Engineer: The target is a lysozyme inhibitor LprI-like N-terminal domain-containing protein from the Pseudomonas syringae group: MKTFLLTLALMTTAVTGVHAAQNPDASPCDGVEDDKQTLECSAYSRTTAEQLLKENFDNLLKRVQSQFVANKTQFNDFTSKLKTAQQAWEKLRDADCAVEVFPSAAGSKAFTISENDCVARMSDERSEYLESIAQE

The starting design is a 70-residue minibinder: MRLSRYQVAEALRAFRRYTNANGLSEFKPRGYRVFYRDGSVYFEFPVDRGDSLYVIRRPDGSFDFEVRRR

In silico complex, binder last:
Amino acid sequence: MKTFLLTLALMTTAVTGVHAAQNPDASPCDGVEDDKQTLECSAYSRTTAEQLLKENFDNLLKRVQSQFVANKTQFNDFTSKLKTAQQAWEKLRDADCAVEVFPSAAGSKAFTISENDCVARMSDERSEYLESIAQE
Amino acid sequence: MRLSRYQVAEALRAFRRYTNANGLSEFKPRGYRVFYRDGSVYFEFPVDRGDSLYVIRRPDGSFDFEVRRR
Repeated sequence: MKTFLLTLALMTTAVTGVHAAQNPDASPCDGVEDDKQTLECSAYSRTTAEQLLKENFDNLLKRVQSQFVANKTQFNDFTSKLKTAQQAWEKLRDADCAVEVFPSAAGSKAFTISENDCVARMSDERSEYLESIAQE
Repeated sequence: MRLSRYQVAEALRAFRRYTNANGLSEFKPRGYRVFYRDGSVYFEFPVDRGDSLYVIRRPDGSFDFEVRRR
């Protein structure tokens, strides 16, 4: 018996005859039509992927704390290893993304888009991995 | 038009954020399909036998979520 899912359909704006499907929450990934918008979208995508990764890492620390509440030594050892792994992953991400962007001219929009996309993809993959750890 | 890879990635992040916040971490974002209804983009994720999680991108850019049995 899962608790409660809310579909909160409270109107976000004037339900009163406004016809345009506006995106006031500013996802630059809606309606991308040119290179400038693609660049903005790729940067936004990277930022949101990195934010999710940070949230997942923090959530994992809370799960581990909950599981080892009676064993400070085990908690400290696990979190030390987790932080070391995360730092190693960050170095790998940077190196792999440097390889991926290598065909693009430095300083170009294509270079920056490729870099943003690489970081976003690796961050999403890392987030999925962190979700799988210490689940009870 | 066609759904961009960025819009798919946003929906997958919304899925993960929602499932994490609601104790549904066993749900995995795979095998989804996409359809359009009333100006919204629906991502239907099969998450359990007979159940789907709908991640709904509203026209204003917000996300709604529904779990329902198929």

How does it sit?

Analyst: Its first helix lies across an acidic, largely helical surface. Binder Tyr6 and Arg13 each nestle among several target residues, and arginines pair with target carboxylates. All structures and binding changes here are predictions, not measurements.

Engineer: The first round changes the binder's Ser25 to Asp and Val34 to Glu. What happens?

Analyst: Loop residue Ser25 grazes target Gln135; Val34, on a strand, has no lasting contact. Computed binding goes up, making this the running best. Neither replacement engages the target, so contacts don't explain the gain.

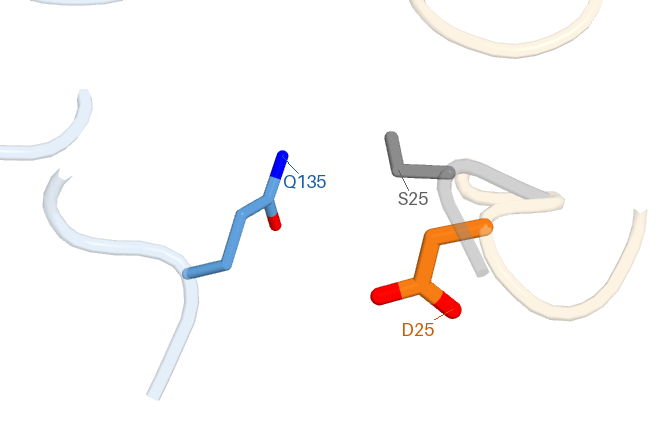
Ser25 to Asp near target Gln135, with the old side chain gray, the new orange and target residues blue. Here and below, any dashes link polar atoms that lie close in one sampled model; the text counts only contacts that most of the models share.

Engineer: What about Glu10 to Leu, Arg13 to Leu and Arg30 to Lys?

Analyst: Glu10 hydrogen-bonds to target Ser27. Arg13 bonds to target Ser45 and Thr48, lies against Ala49 and Leu52, and pairs with Asp124. Loop residue Arg30 pairs with target Glu128. Predicted affinity falls sharply, and no reliable pose emerges. Stripping polar contacts from the helix may be responsible.

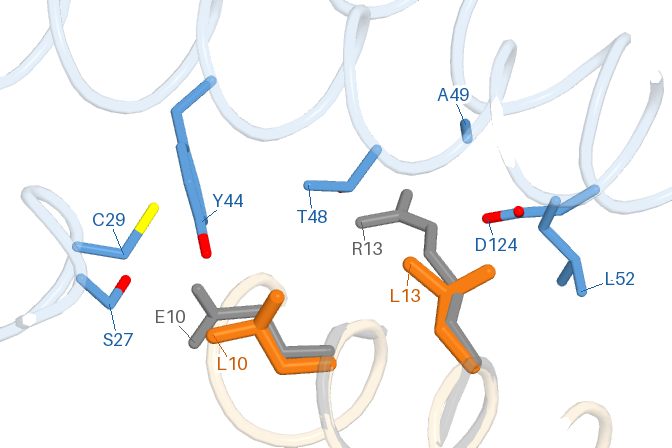
Arg13 to Leu and Glu10 to Leu, overlaid on the earlier pose near target Ser27, Thr48 and Asp124.

Engineer: And Glu10 to Asp with Asn20 to Gln?

Analyst: Glu10 bonds to target Ser27, and Asn20 to target Asn56 and Glu131. The pair is computed to be strongly unfavorable, with placement uncertain. Both mutations preserve chemistry, suggesting that side-chain length matters.

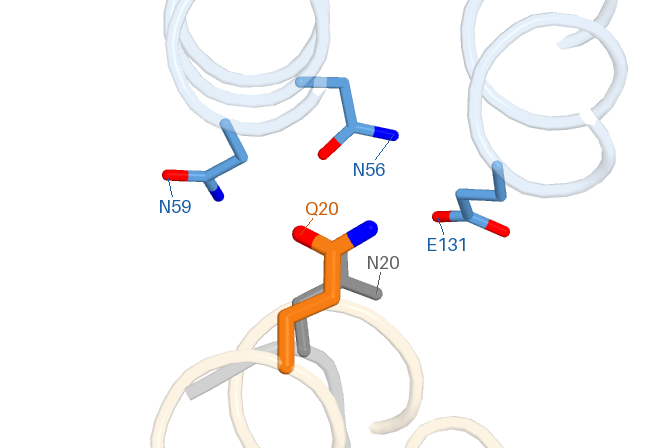
Asn20 to Gln, overlaid on the earlier pose near target Asn56 and Glu131.

Engineer: Tyr6 to Lys and Arg16 to Met?

Analyst: Tyr6 rests against target Cys29, Cys41, Ser42 and Ser45 and hydrogen-bonds to Asp117. Arg16 touches target Leu52 and pairs with Glu128 and Glu131. Computed binding goes far down, without a dependable pose. Lysine probably cannot replace the ring's packing, and methionine cannot form salt bridges.

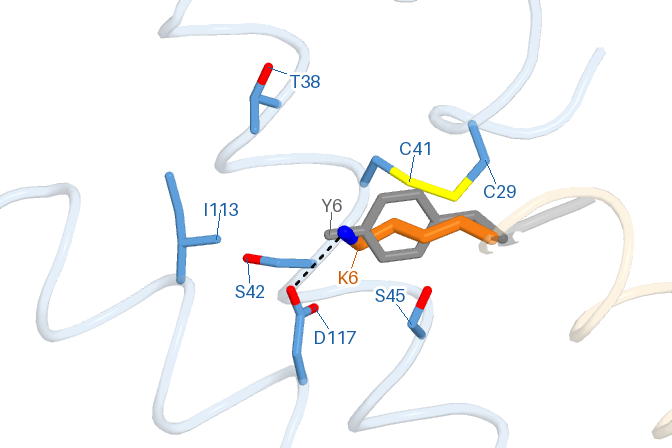
Tyr6 to Lys among target Cys29, Cys41 and Asp117.

Engineer: Tyr18 to Phe and Thr19 to Arg?

Analyst: Neither helix residue has a steady target partner. Predicted affinity rises, and both mutations join the running best. Arg19 forms a salt bridge with target Glu131, although binder Asn20 loses its packing there. The added charge pair plausibly helps, but Phe18 may contribute.

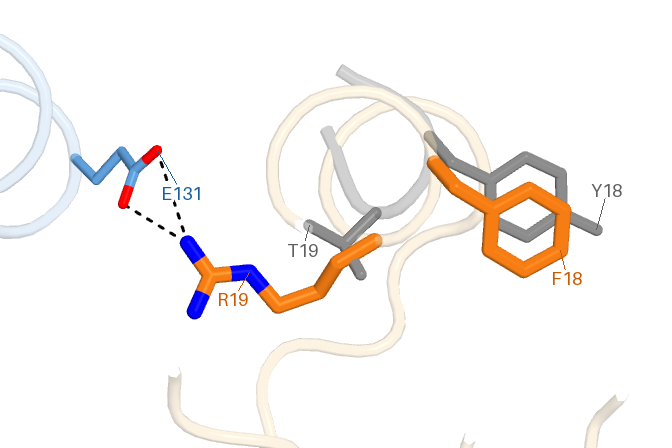
Thr19 to Arg and Tyr18 to Phe, with target Glu131.

Engineer: How do Arg13 to Glu and Arg19 to Asn fare?

Analyst: These arginines pair with target Asp124 and Glu131, respectively. The change is computed to be highly unfavorable, leaving no trustworthy pose. Both positive charges disappear, and Glu13 would likely repel target Asp124.

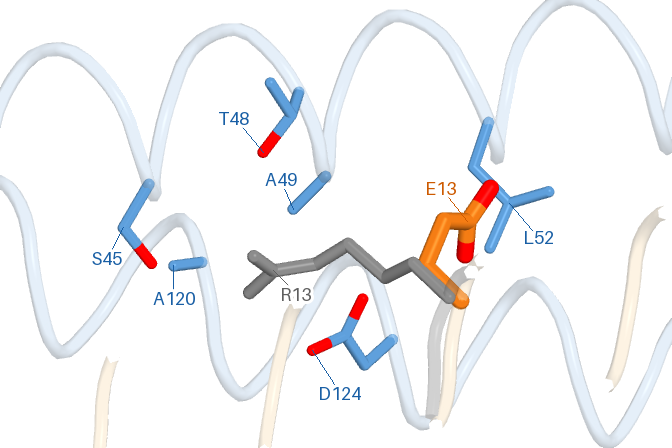
Arg13 to Glu, overlaid on the earlier pose near target Thr48 and Asp124.

Engineer: Tyr6 to Leu with Arg13 to Ser?

Analyst: Both pack and hydrogen-bond, around target Asp117 and Asp124 respectively. Predicted affinity falls steeply, and the pose is unresolved. Smaller side chains probably leave both sites underfilled.

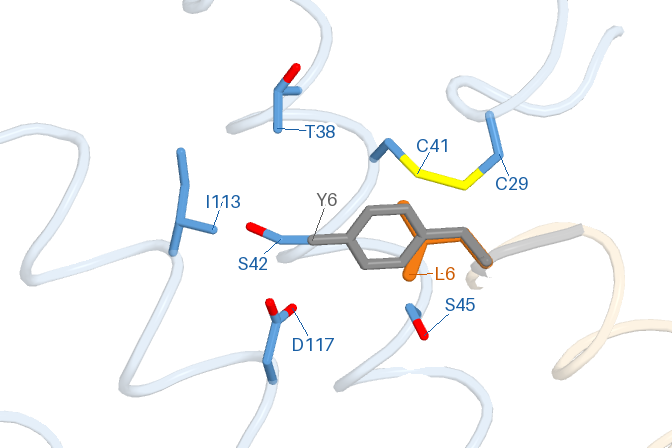
Tyr6 to Leu, overlaid on the earlier pose near target Cys41 and Asp117.

Engineer: Gln7 to Arg and Glu10 to Leu?

Analyst: Gln7 hydrogen-bonds to target Asp30 and the Cys29 backbone. Glu10 bonds to target Ser27 but sits near the like-charged Asp30. Computed binding goes down. In a shifted pose, Arg7 has no steady partner, while Leu10 meets target Cys29, Tyr44 and Thr48. That packing apparently cannot repay the lost hydrogen bonds.

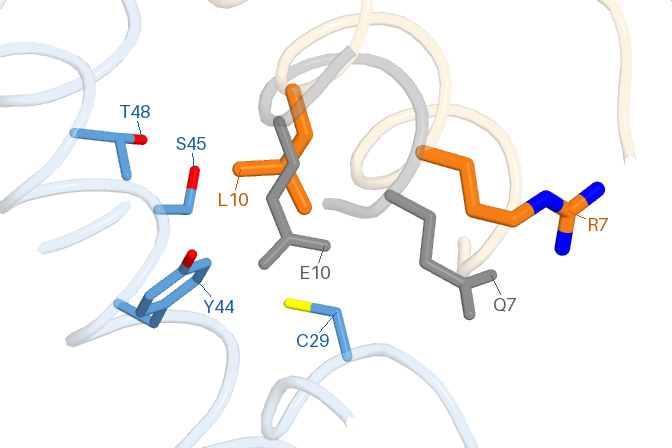
Glu10 to Leu and Gln7 to Arg near target Cys29 and Tyr44, with the old binder superposed on the new pose.

Engineer: Gln7 to Asp and Arg17 to Leu?

Analyst: Gln7 holds target Cys29 and Asp30; Arg17 pairs with target Glu55. Predicted affinity falls a long way. The binder moves, Asp7 disengages, Tyr6 loses some packing, and Leu17 meets target Gln51 and Leu52. Losing a salt bridge and adding acid near target Asp30 could both hurt.

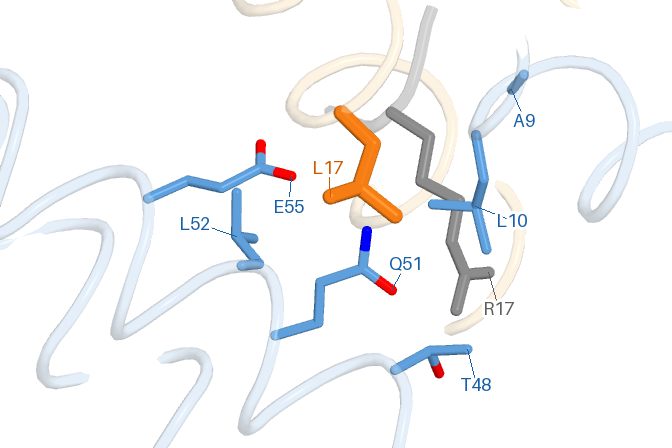
Arg17 to Leu near target Gln51, Leu52 and Glu55, with the old binder superposed on the new pose.

Engineer: What of Arg5 to Gly and Arg57 to Val?

Analyst: Helix residue Arg5 pairs with target Asp117, and strand residue Arg57 with target Asp30. Computed binding is about level, so the running best stays. Both bridges vanish, but a shift brings binder Glu10 against target Tyr44 and lets binder Arg17 bond to the target's Thr48 backbone, perhaps compensating.

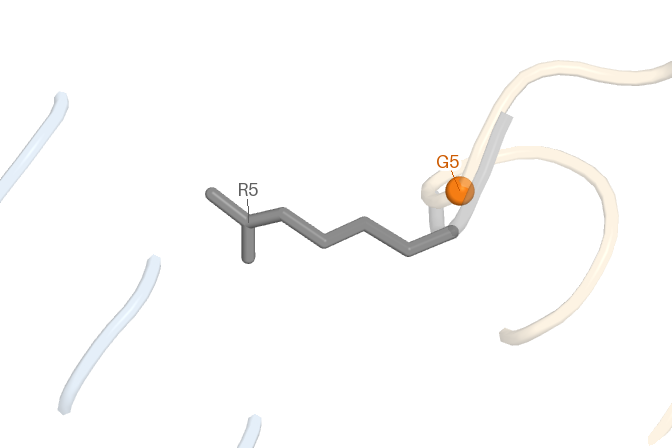
Arg5 to Gly, with the old binder superposed on the new pose.

Engineer: Arg17 to Tyr, Asp25 to Thr and Arg57 to Lys?

Analyst: Their respective target partners are Glu55, Gln135 (faintly) and Asp30. This round is computed to be very unfavorable. The pose shifts and Tyr17 meets target Phe4, while the other two keep their partners. That points tentatively to the lost bridge with target Glu55.

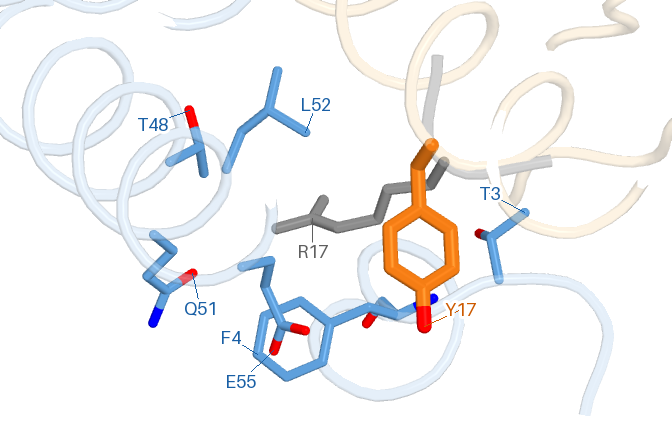
Arg17 to Tyr near target Phe4 and Glu55.

Engineer: Ser40 to Asn and Pro46 to Glu?

Analyst: Both lie on the second strand without lasting target contact. Predicted affinity falls. The replacements make none either, leaving the loss unexplained.

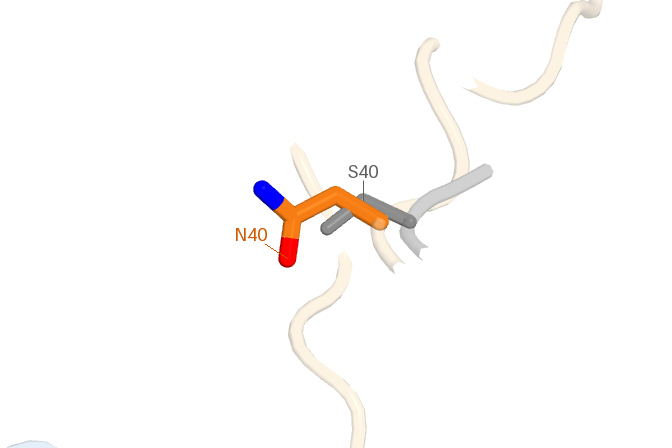
Ser40 to Asn on the binder.

Engineer: Gln7 to Met, Glu10 to Arg and Arg19 to Tyr?

Analyst: The first two bond to the target loop carrying Ser27 and Asp30; Arg19 pairs with target Glu131. Computed binding goes down heavily, with no convincing pose. Disrupting polar contacts at both ends of the helix is a likely cause.

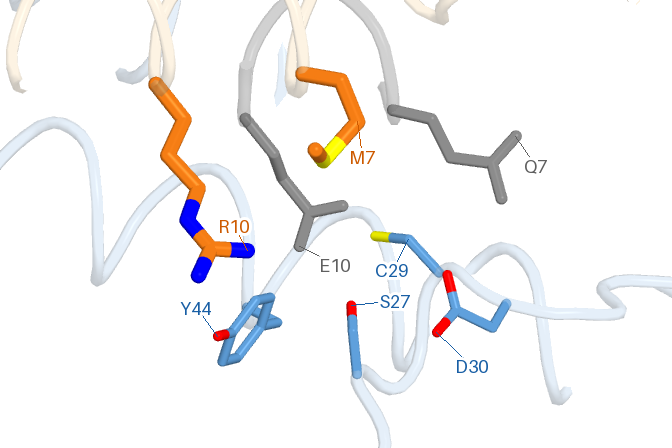
Glu10 to Arg and Gln7 to Met, overlaid on the earlier pose near target Ser27 and Asp30.

Engineer: Met1 to Glu, Asp25 to Ser and Asp48 to Arg?

Analyst: Of these loop residues, only Asp25 brushes the target, at Gln135. The trio is computed to be favorable and becomes the running best. The pose shifts, binder Arg16 loses its bridge to target Glu131, and no replacement makes steady contact, so the reason is unclear.

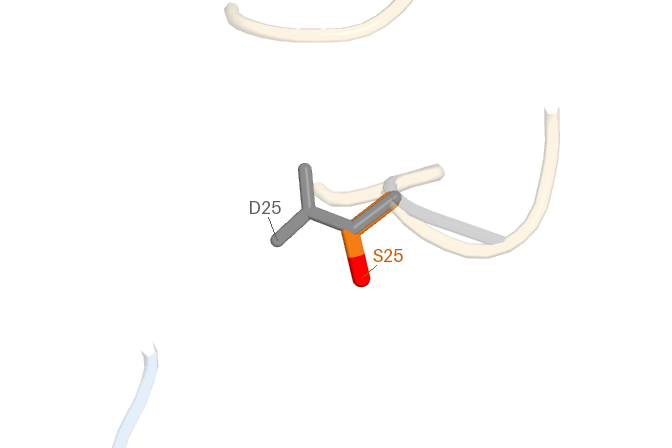
Asp25 to Ser, with the old binder superposed on the new pose.

Engineer: Leu24 to Arg and Pro29 to Asp?

Analyst: These loop residues lean on target Leu6 and Glu128, respectively. Predicted affinity falls greatly. As the binder shifts, Arg24 reaches target Glu131 and Gln135, while Asp29 sits near target Glu128. Lost hydrophobic packing and charge repulsion may share the blame.

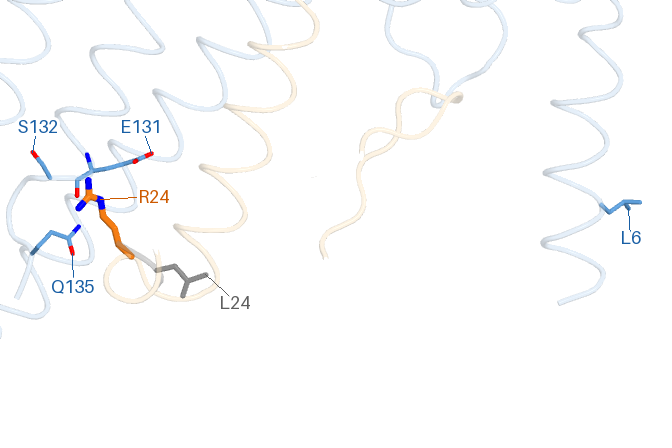
Leu24 to Arg near target Leu6, Glu131 and Gln135.

Engineer: Gln7 to Val with Leu24 to Ile?

Analyst: Gln7 bonds to target Asp30, and Leu24 touches target Leu6. Computed binding goes sharply down. In an altered pose, Val7 rests on target Cys29 and Ile24 loses contact. Valine's side chain cannot hydrogen-bond, and isoleucine's branching may fit poorly.

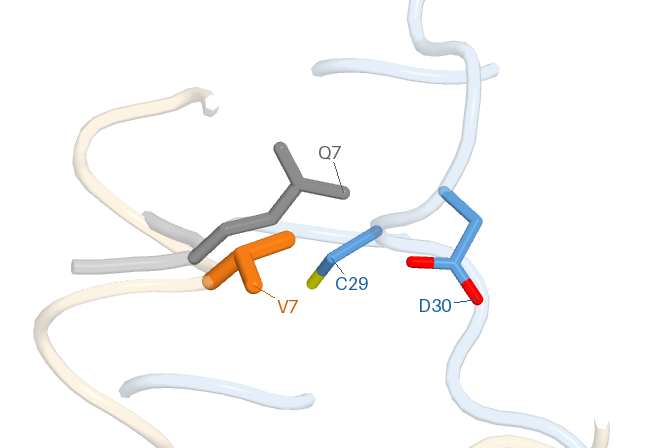
Gln7 to Val beside target Cys29 and Asp30.

Engineer: Arg33 to Glu and Phe63 to Tyr?

Analyst: Neither strand residue holds the target. Predicted affinity is essentially unchanged, and neither mutation is kept. The pose shifts, but Tyr63 only skims target His19, probably too lightly to matter.

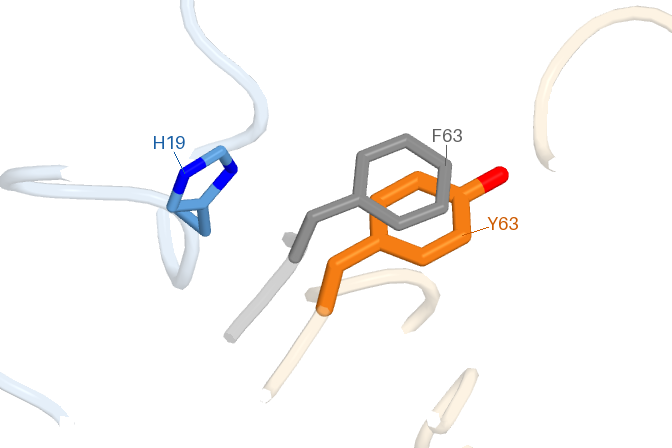
Phe63 to Tyr near target His19.

Engineer: Which design is best overall?

Analyst: The one carrying Met1 to Glu, Tyr18 to Phe, Thr19 to Arg, Val34 to Glu and Asp48 to Arg. Its modelled interface is confident, and its predicted affinity is far above the start: ERLSRYQVAEALRAFRRFRNANGLSEFKPRGYREFYRDGSVYFEFPVRRGDSLYVIRRPDGSFDFEVRRR

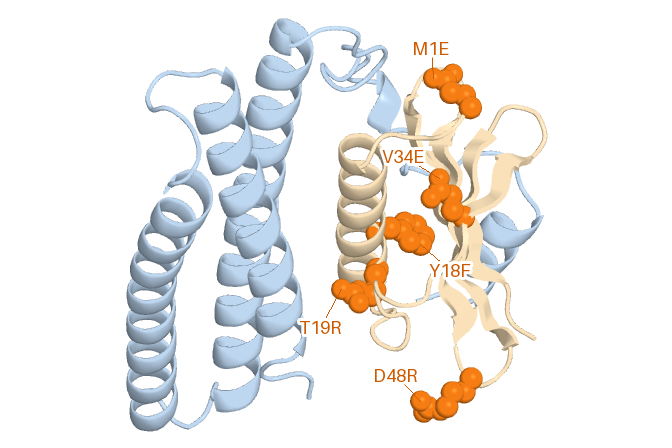
The final complex, with the target pale blue, the binder pale orange and side chains differing from the start as orange spheres.

Engineer: What does this target want from a binder?

Analyst: The predictions favor a helix with Tyr6 and Arg13 supplying both packing and polar bonds, and with Arg16, Arg17 and Arg19 facing target Glu128, Glu55 and Glu131. They also favor hydrogen-bonding side chains of suitable length at binder Gln7, Glu10 and Asn20, and nonpolar loop contacts from Leu24 and Pro29. The bridges from binder Arg5 and Arg57 appear dispensable.

They disfavor shrinking Tyr6 or Arg13, trading the helix's polar contacts for hydrophobic ones, and adding acids beside target carboxylates. Because mutations come in groups, each position's role remains an inference.